# Designing a nanobody against a phage tail assembly protein

Our target is a phage tail assembly protein from Massilia, or possibly one domain of it: MAKTSNVKMSADGSAADITLTKPLNIDGTNVGALRMREPTVDDQLVHDLTNGSDAAREVEFMAKLCGLAPSNLRAMGLRDYRRVQEAFQLFID

We start from this nanobody, numbered sequentially along its chain: EVQLVESGGGLVQPGGSLRLSCAASGFTLFIFIRAWFRQAPGKEREFVAESSSDGNTNYGASVVGRFTMSRDDSKNTVYLQMNSLRAEDTAVYYCAAKFSLSPRGSYDYWGQGTLVTVSS

Modelled complex:
């Protein structure tokens, strides 16, 4: 499956580091990288209660794992968003 | 690890019916769109059906009206009910999964396939 040097599990396995192709503005600060924490059972339960389209619910789920608001991820280019998806896959593969 | 496993394939006469199942294991695939594809010998893989978590389904033109896809999220399983089968439905049937926000035709997980043969 898709595996790039731009998405790497942390040494202790607790998070995945995501290198972005384009800086993302988060509350006035441009960041070049994101960190996704490991999904938990609680994350799934909250997702099950979330309203909206499947795509919108996915973005909300991913944003929560990265410690971000959904609007932060919605501003992201699709190439970088694919890296967010790849980071999630590290926890389920 | 994520695994998709198809079952229910076999030999059936034209006009007959079969029900395929695809069980997912290794992780609950709650955020993924589930789909069915098929590949006849010497042909490209063909889209058959896909279903979102809210139960909306889309079908390939060659199967619409004859095939019905359904989901049982409690069993992490999707089904393909195939009615009015024809010789041209003969193929290996694959289930697949992709993220909801992804390019059309970009599926990350695939099963090994189950053979359906429609022959008199």
């Amino acid at each position: 499956m898709a595996k790039t040097s731009n998405v790497k599990m942390s040494a202790d396995g607790s998070a995945a580091d995501i290198t972005l192709t384009k800086p993302l503005n988060i509350d006035g600060t441009n960041v070049g990288a994101l960190r996704m924490r490991e999904p938990t059972v609680d994350d799934q339960l909250v997702h099950d209660l979330t309203n909206g389209s499947d795509a919108a619910r996915e973005v909300e789920f991913m944003a929560k794992l990265c410690g971000l608001a959904p609007s932060n991820l919605r501003a992201m280019g699709l190439r970088d968003y694919r890296r967010v998806q790849e980071a999630f896959q590290l926890f389920i593969d | 690890e994520v695994q998709l496993v198809e079952s229910g394939g076999g030999l059936v006469q034209p006009g007959g019916s079969l029900r395929l199942s695809c069980a997912a294991s290794g992780f609950t695939l709650f955020i993924f769109i589930r789909a069915w594809f098929r590949q006849a010998p010497g042909k490209e893989r063909e889209f058959v059906a896909e279903s979102s978590s809210d139960g909306n389904t889309n079908y390939g033109a060659s199967v619409v009206g004859r095939f019905t896809m359904s989901r049982d999220d409690s069993k992490n399983t999707v089904y393909l009910q195939m009615n009015s089968l024809r010789a041209e439905d003969t193929a290996v049937y694959y289930c697949a999964a992709k993220f909801s926000l992804s390019p059309r035709g970009s599926y990350d997980y695939w099963g090994q396939g189950t053979l359906v043969t429609v022959s008199s």

Nothing here comes from an experiment; the structures and binding effects are all computational predictions.

## CDR2 and CDR3 near the target's Asp54 and Glu58

The first mutant changes the binder's aspartate 54 to glycine and serine 100 to leucine, and it should bind far less avidly than the start, our running best. The binder's Asp54 sits near the target's own Asp54, a like charge. Ser100 rests against target Asp54 and Ala55, its backbone hydrogen-bonded to Glu58. The mutant cannot be placed reliably, so we can only suspect that leucine is too bulky.

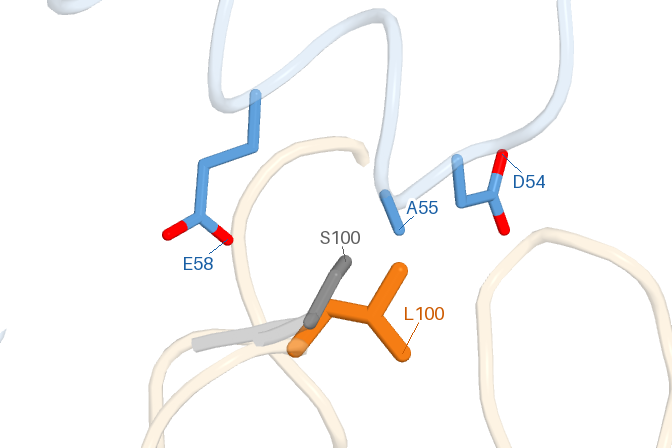
Serine 100 to leucine, with the old side chain gray, the new one orange, and target Asp54, Ala55 and Glu58 blue. The close-ups each come from a single predicted structure, whose polar contacts are dashed; only those that persist from model to model count as bonds in the text.

Changing lysine 98 to arginine and serine 100 to alanine seems to help predicted binding, and we carry both forward. Neither residue at 98 makes lasting contact with the target. Ala100 keeps serine's contacts, while binder Thr28 loses some contact with target Gln44. A methyl group may suit this close approach, but the contacts don't explain the gain.

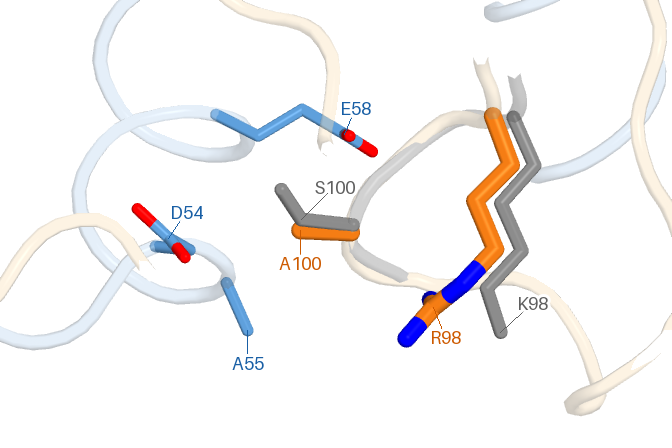
Serine 100 to alanine and lysine 98 to arginine, with target Asp54, Ala55 and Glu58.

## The aromatic side chains and their neighbours

Now take phenylalanine 27 to tyrosine with tyrosine 109 to asparagine: the model says they greatly weaken the interface. Tyr27 keeps the contact with target Ile92, adds Phe91 and hydrogen-bonds to the backbone of Pro39. But Tyr109's hydrogen bonds to target Gln89 and Asp93 disappear, and the shorter asparagine only grazes Gln89. That loss probably dominates.

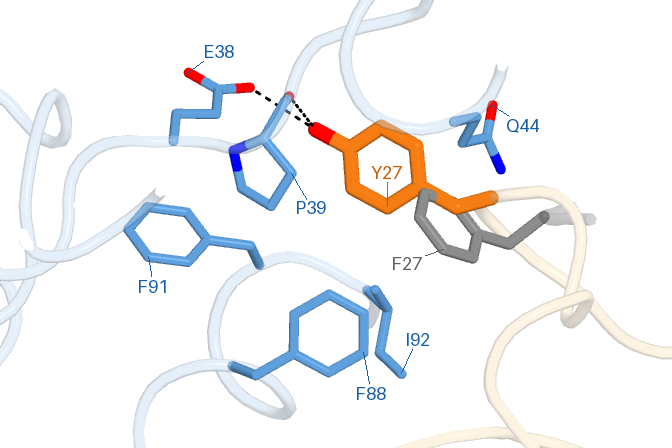
Phenylalanine 27 to tyrosine, near target Pro39, Phe91 and Ile92.

With phenylalanine 99 to threonine and alanine 100 to lysine, predicted engagement of the target wanes sharply. Phe99 lies among target Glu58, Met62, Gln85, Phe88 and Gln89, a space threonine is unlikely to fill. Lysine may also crowd position 100, but we have no dependable structure to check.

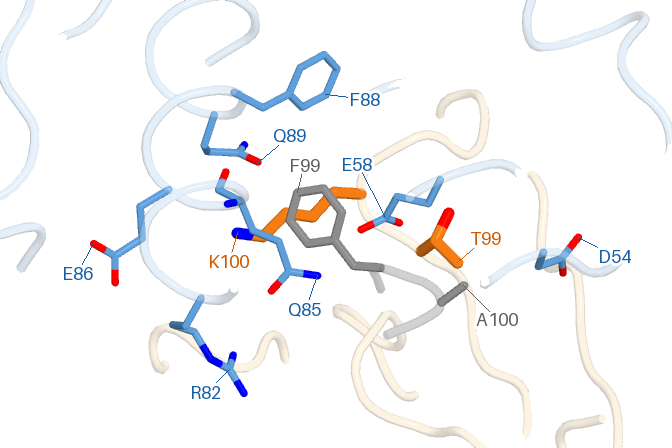
Phenylalanine 99 to threonine and alanine 100 to lysine, near target Asp54, Glu58, Gln85 and Phe88.

The binder with phenylalanine 30 to serine and leucine 101 to tyrosine should bind less avidly than the running best. Phe30 nestles against target Gln44, His47 and Phe61, whereas serine hydrogen-bonds to Gln44 and Asp48. Tyr101 keeps leucine's contacts with target Ala55, Tyr81 and Gln85 and adds Val59. The likelier cost is the lost ring at 30, since hydrogen bonds must compete with water.

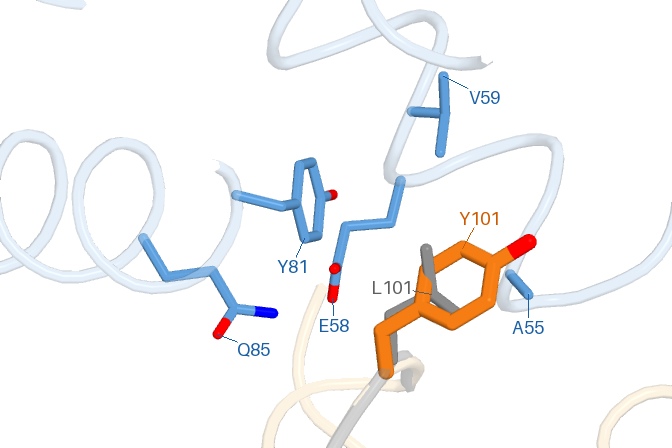
Leucine 101 to tyrosine, among target Ala55, Val59, Tyr81 and Gln85.

Changing phenylalanine 30 to isoleucine and serine 53 to alanine seems to hurt in the model. Ile30 meets target Asp48 instead of the ring's partners, so being hydrophobic may not be enough. Ala53 gives up serine's side-chain and backbone hydrogen bonds to target Asp54. Either loss could be responsible.

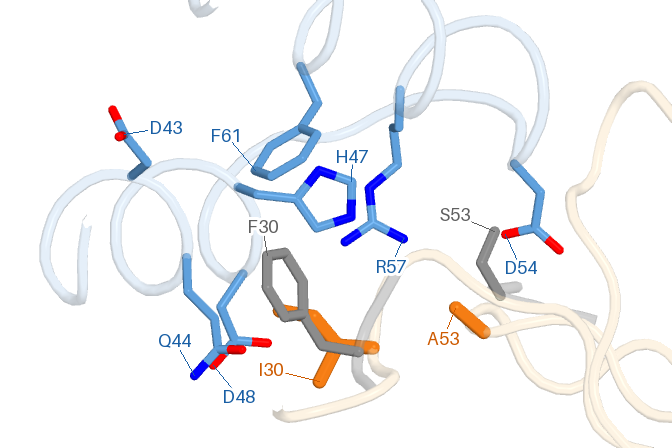
Phenylalanine 30 to isoleucine and serine 53 to alanine, with target His47, Asp48, Asp54 and Phe61.

The model says threonine 28 to serine with aspartate 108 to glutamine weakens the interface. Position 28 loses a backbone hydrogen bond to target Gln44. Asp108 forms a salt bridge with target Arg82 and a hydrogen bond with Gln89, while neutral glutamine merely brushes Gln89. The missing charge plausibly contributes.

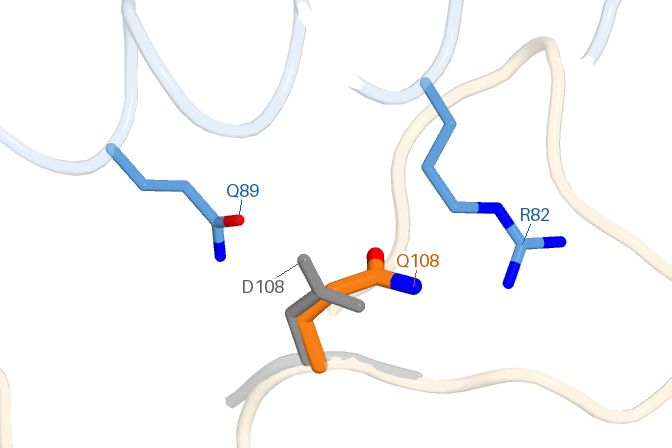
Aspartate 108 to glutamine, beside target Arg82 and Gln89.

## CDR1 and CDR3 along the target's helices

With phenylalanine 32 to proline and leucine 101 to isoleucine, predicted engagement intensifies, and this mutant becomes the running best. Phe32 touches target Phe88 and Ile92, but proline sits against target Asp54. Notice how its neighbours adjust: binder Phe30 picks up Phe88, and Ile31 leaves target Phe61 and Phe88 for Ile92.

Meanwhile, Ile101 keeps leucine's contacts and adds packing and a backbone hydrogen bond with target Glu58, and binder Pro103 reaches target Leu78. Proline and branched isoleucine both restrict a backbone, so they may seat the loops better, though we can't divide the credit.

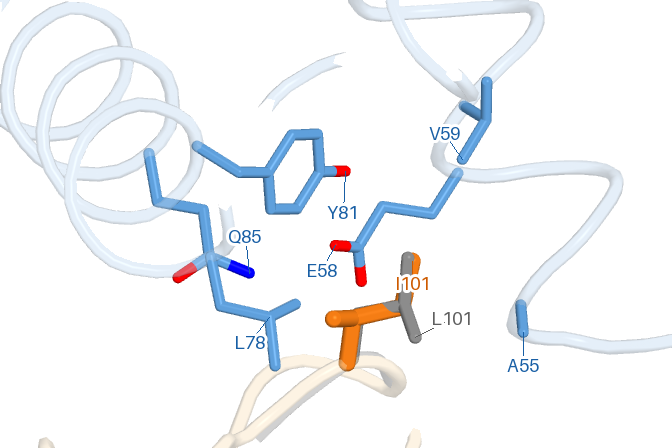
Leucine 101 to isoleucine, among target Ala55, Glu58, Tyr81 and Gln85.

The binder with phenylalanine 27 to histidine and leucine 29 to arginine should bind more avidly than the running best, so both changes stay. The old side chains hardly reach the target. Now His27 leans on target Ile92, and Arg29 lies along target Gln44 and Asp48, forming a salt bridge with the latter.

Binder Pro103 also gains target Arg82 and Gln85. These additions apparently outweigh some lost packing at binder Val2, Ile101 and Tyr109, and the approach of binder Arg104 to the like-charged Arg82.

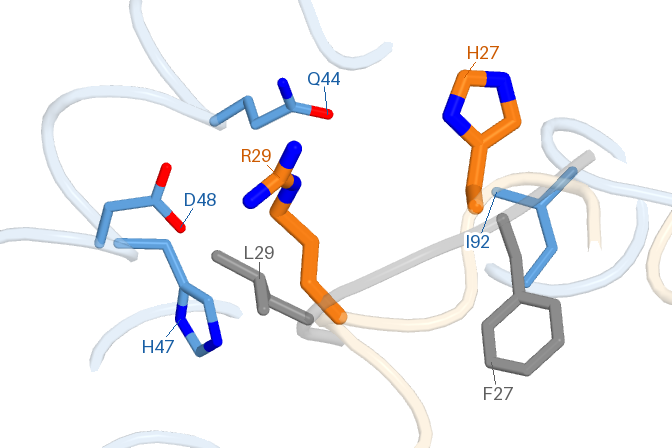
Leucine 29 to arginine and phenylalanine 27 to histidine, with target Gln44, Asp48 and Ile92.

## Around the target's C-terminal end

Changing arginine 29 to asparagine and tyrosine 109 to valine seems to hurt predicted binding badly. Asn29 hydrogen-bonds to target His47 and Asp48 but cannot form a salt bridge. Valine has neither tyrosine's reach nor its hydroxyl, and it lets go of target Gln89 and Asp93.

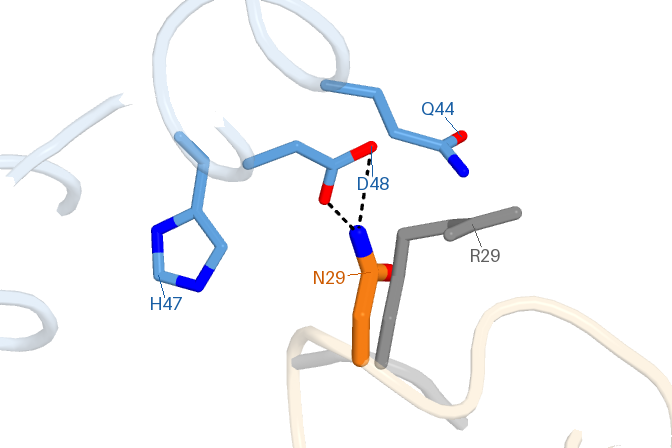
Arginine 29 to asparagine, beside target Gln44, His47 and Asp48.

For isoleucine 101 to tryptophan with tyrosine 109 to glutamate, the model says the interface is much weaker. No trustworthy arrangement of the complex emerges. Tryptophan may overfill isoleucine's place by target Ala55 and Tyr81, and glutamate would bring a negative charge toward target Asp93.

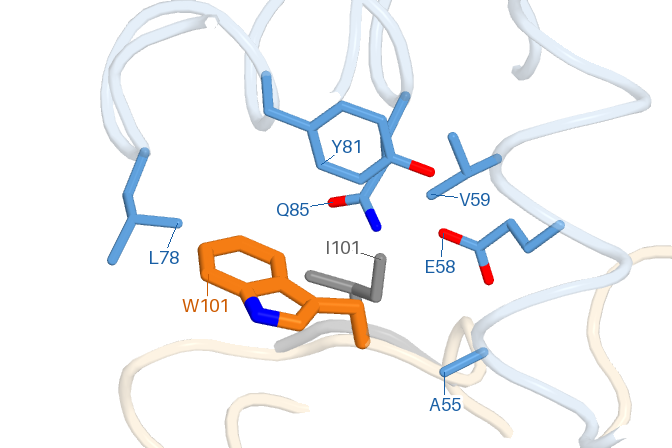
Isoleucine 101 to tryptophan, near target Ala55, Glu58 and Tyr81.

With arginine 104 to tyrosine and tyrosine 109 to isoleucine, computed engagement falls steeply. Arg104 lies against target Arg82 and forms a salt bridge with Glu86, whereas neither new side chain holds on to the target. Binder Asp108 also loses its hydrogen bond to target Gln89. Removing Tyr109 is again a likely cause.

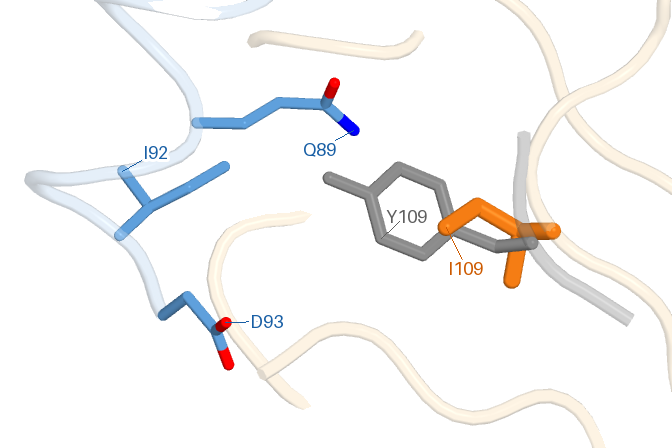
Tyrosine 109 to isoleucine, with target Gln89, Ile92 and Asp93.

## CDR3 opposite the target's Ala55

The binder with alanine 100 to tyrosine and aspartate 108 to glutamate should bind far less avidly than the running best. Glutamate preserves the links to target Arg82 and Gln89, which points suspicion at Tyr100. It keeps the backbone hydrogen bond to target Glu58 but loses alanine's packing there, and binder Pro32, Ile101 and Pro103 each give up a partner. Perhaps the ring nudges the loops out of place.

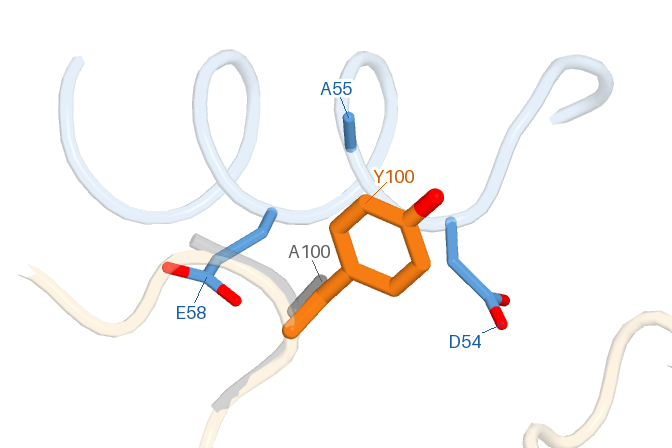
Alanine 100 to tyrosine, against target Asp54, Ala55 and Glu58.

Changing phenylalanine 30 to histidine and alanine 100 to asparagine seems to hurt a great deal in the model. His30 keeps phenylalanine's partners and adds a hydrogen bond to target Gln44, while Asn100 bonds to the backbone of target Asp54. However, binder Ile31 and Pro32 lose packing, and Ser53 loses its backbone hydrogen bond. The new polar contacts apparently don't repay a poorer fit.

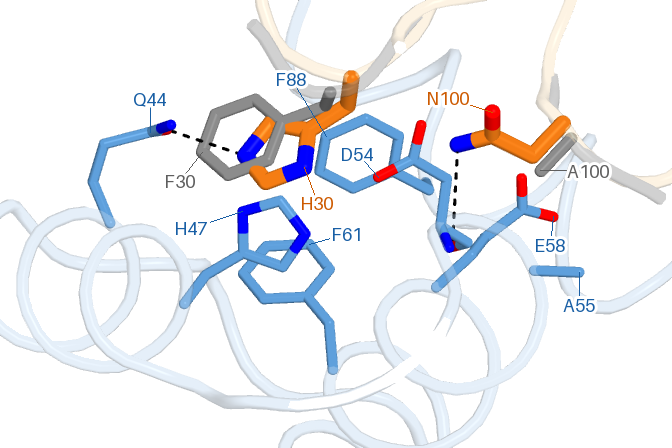
Phenylalanine 30 to histidine and alanine 100 to asparagine, with target Gln44, Asp54, Glu58 and Phe61.

The model says histidine 27 to isoleucine with alanine 100 to tyrosine weakens the interface severely. Ile27 still touches target Ile92. Tyr100 again loses its packing against target Glu58, and binder Pro103 again leaves target Gln85. Seeing this with a different companion change strengthens the case against bulk at 100.

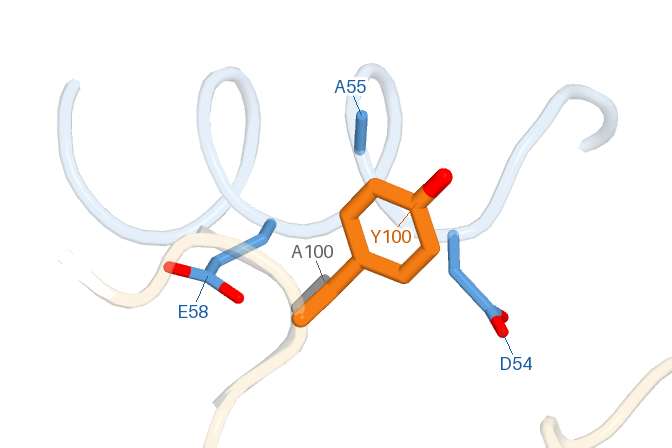
Alanine 100 to tyrosine in this mutant, beside target Asp54, Ala55 and Glu58.

With alanine 100 to phenylalanine and isoleucine 101 to leucine, predicted engagement drops far below the running best. Leucine, the starting residue, retains isoleucine's contacts. Phe100 sits much as tyrosine does, and binder Pro32 and Ser53 loosen their hold on target Asp54. That suggests the trouble is size rather than tyrosine's hydroxyl.

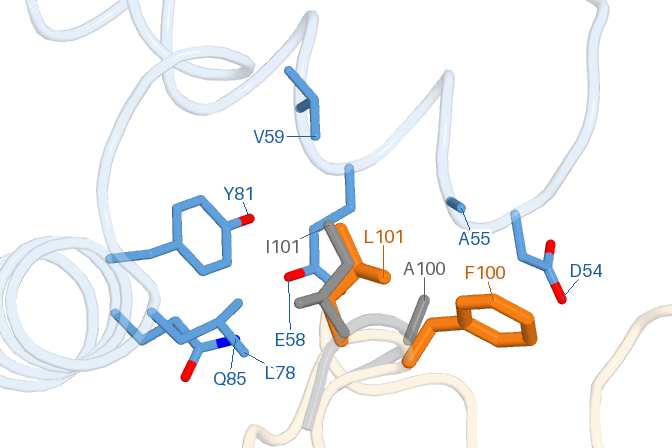
Isoleucine 101 to leucine and alanine 100 to phenylalanine, with target Asp54, Ala55, Glu58 and Tyr81.

## Charged positions around the interface

The binder with arginine 29 to leucine and aspartate 108 to arginine should bind much less avidly than the running best. Leu29 touches target Gln44, His47 and Asp48, but without the salt bridge. Arg108 loses the pairing with target Arg82, which it would now repel, and scarcely reaches Gln89. Lost charge complementarity is the natural reading.

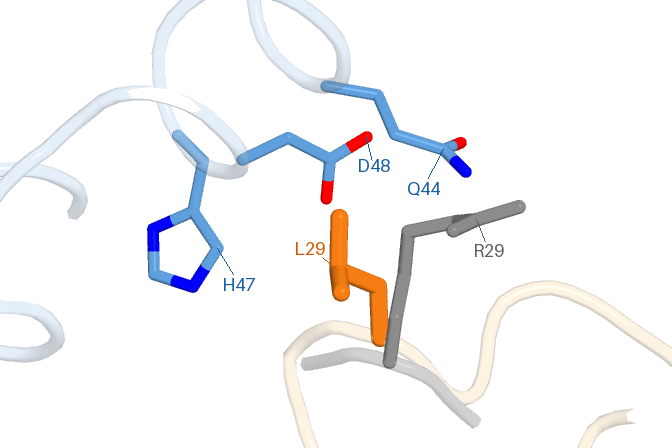
Arginine 29 to leucine, beside target Gln44, His47 and Asp48.

Changing proline 103 to aspartate and arginine 104 to glutamate seems to do about nothing to predicted binding, and the running best stays. These positions lose their contacts with target Leu78, Arg82, Gln85 and Glu86. Relief of the repulsion between binder Arg104 and target Arg82 might compensate, or those contacts may simply be worth little.

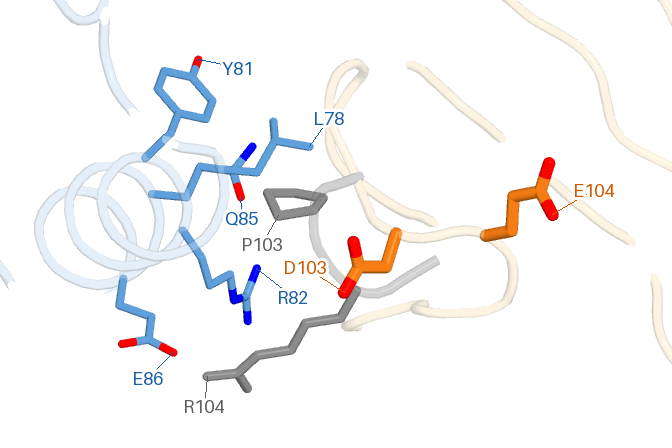
Proline 103 to aspartate and arginine 104 to glutamate, near target Leu78, Arg82, Gln85 and Glu86.

For alanine 100 to glutamate with tyrosine 109 to serine, the model says the interface weakens greatly. It finds no convincing placement for the binder. Glutamate would put bulk and negative charge beside target Asp54 and Glu58, and serine is probably too short to reach target Gln89 and Asp93 as tyrosine does.

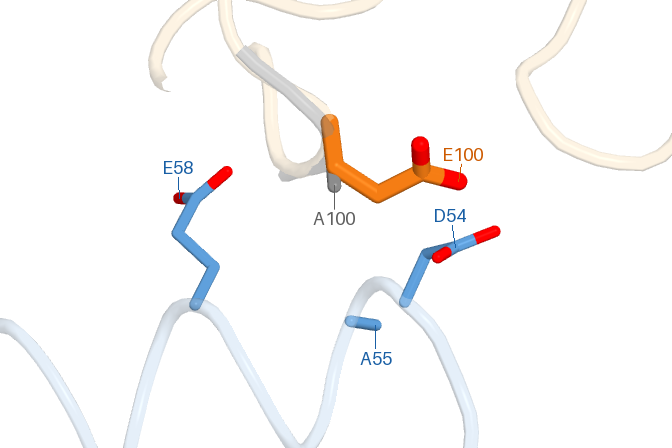
Alanine 100 to glutamate, with target Asp54, Ala55 and Glu58.

## The whole interface

Our best design combines phenylalanine 27 to histidine, leucine 29 to arginine, phenylalanine 32 to proline, lysine 98 to arginine, serine 100 to alanine and leucine 101 to isoleucine. It is predicted to bind far better than the start, with a confidently modelled interface.

Here is its sequence: EVQLVESGGGLVQPGGSLRLSCAASGHTRFIPIRAWFRQAPGKEREFVAESSSDGNTNYGASVVGRFTMSRDDSKNTVYLQMNSLRAEDTAVYYCAARFAISPRGSYDYWGQGTLVTVSS

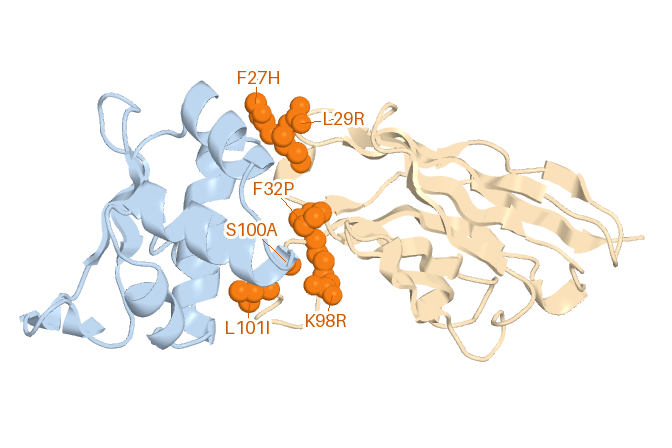
The final complex, with the target pale blue, the binder pale orange and the side chains that differ from the start as orange spheres.

So what does this target want? Every mutant carries paired changes, so our reading of any single position is an inference. The predictions favor a hydrophobic centre: binder Phe30 against target Phe61 and Phe88, binder Phe99 against target Met62 and Phe88, and binder Ile101 against target Ala55 and Tyr81. They also favor a very small residue at 100, preferably alanine, where the binder's backbone meets target Glu58.

Around that centre, they favor matched polar partners: binder Arg29 for target Asp48, Ser53 for target Asp54, Asp108 for target Arg82, and Tyr109 for target Gln89 and Asp93. The binder's His27, Pro32 and Arg98 accompany gains, while positions 103 and 104 look tolerant.

The changes they disfavor are swapping Phe30 for a smaller or more polar residue, shrinking Phe99, and breaking the salt bridges at 29 and 108. Most consistently, they advise against replacing Tyr109 or putting anything larger than serine at position 100.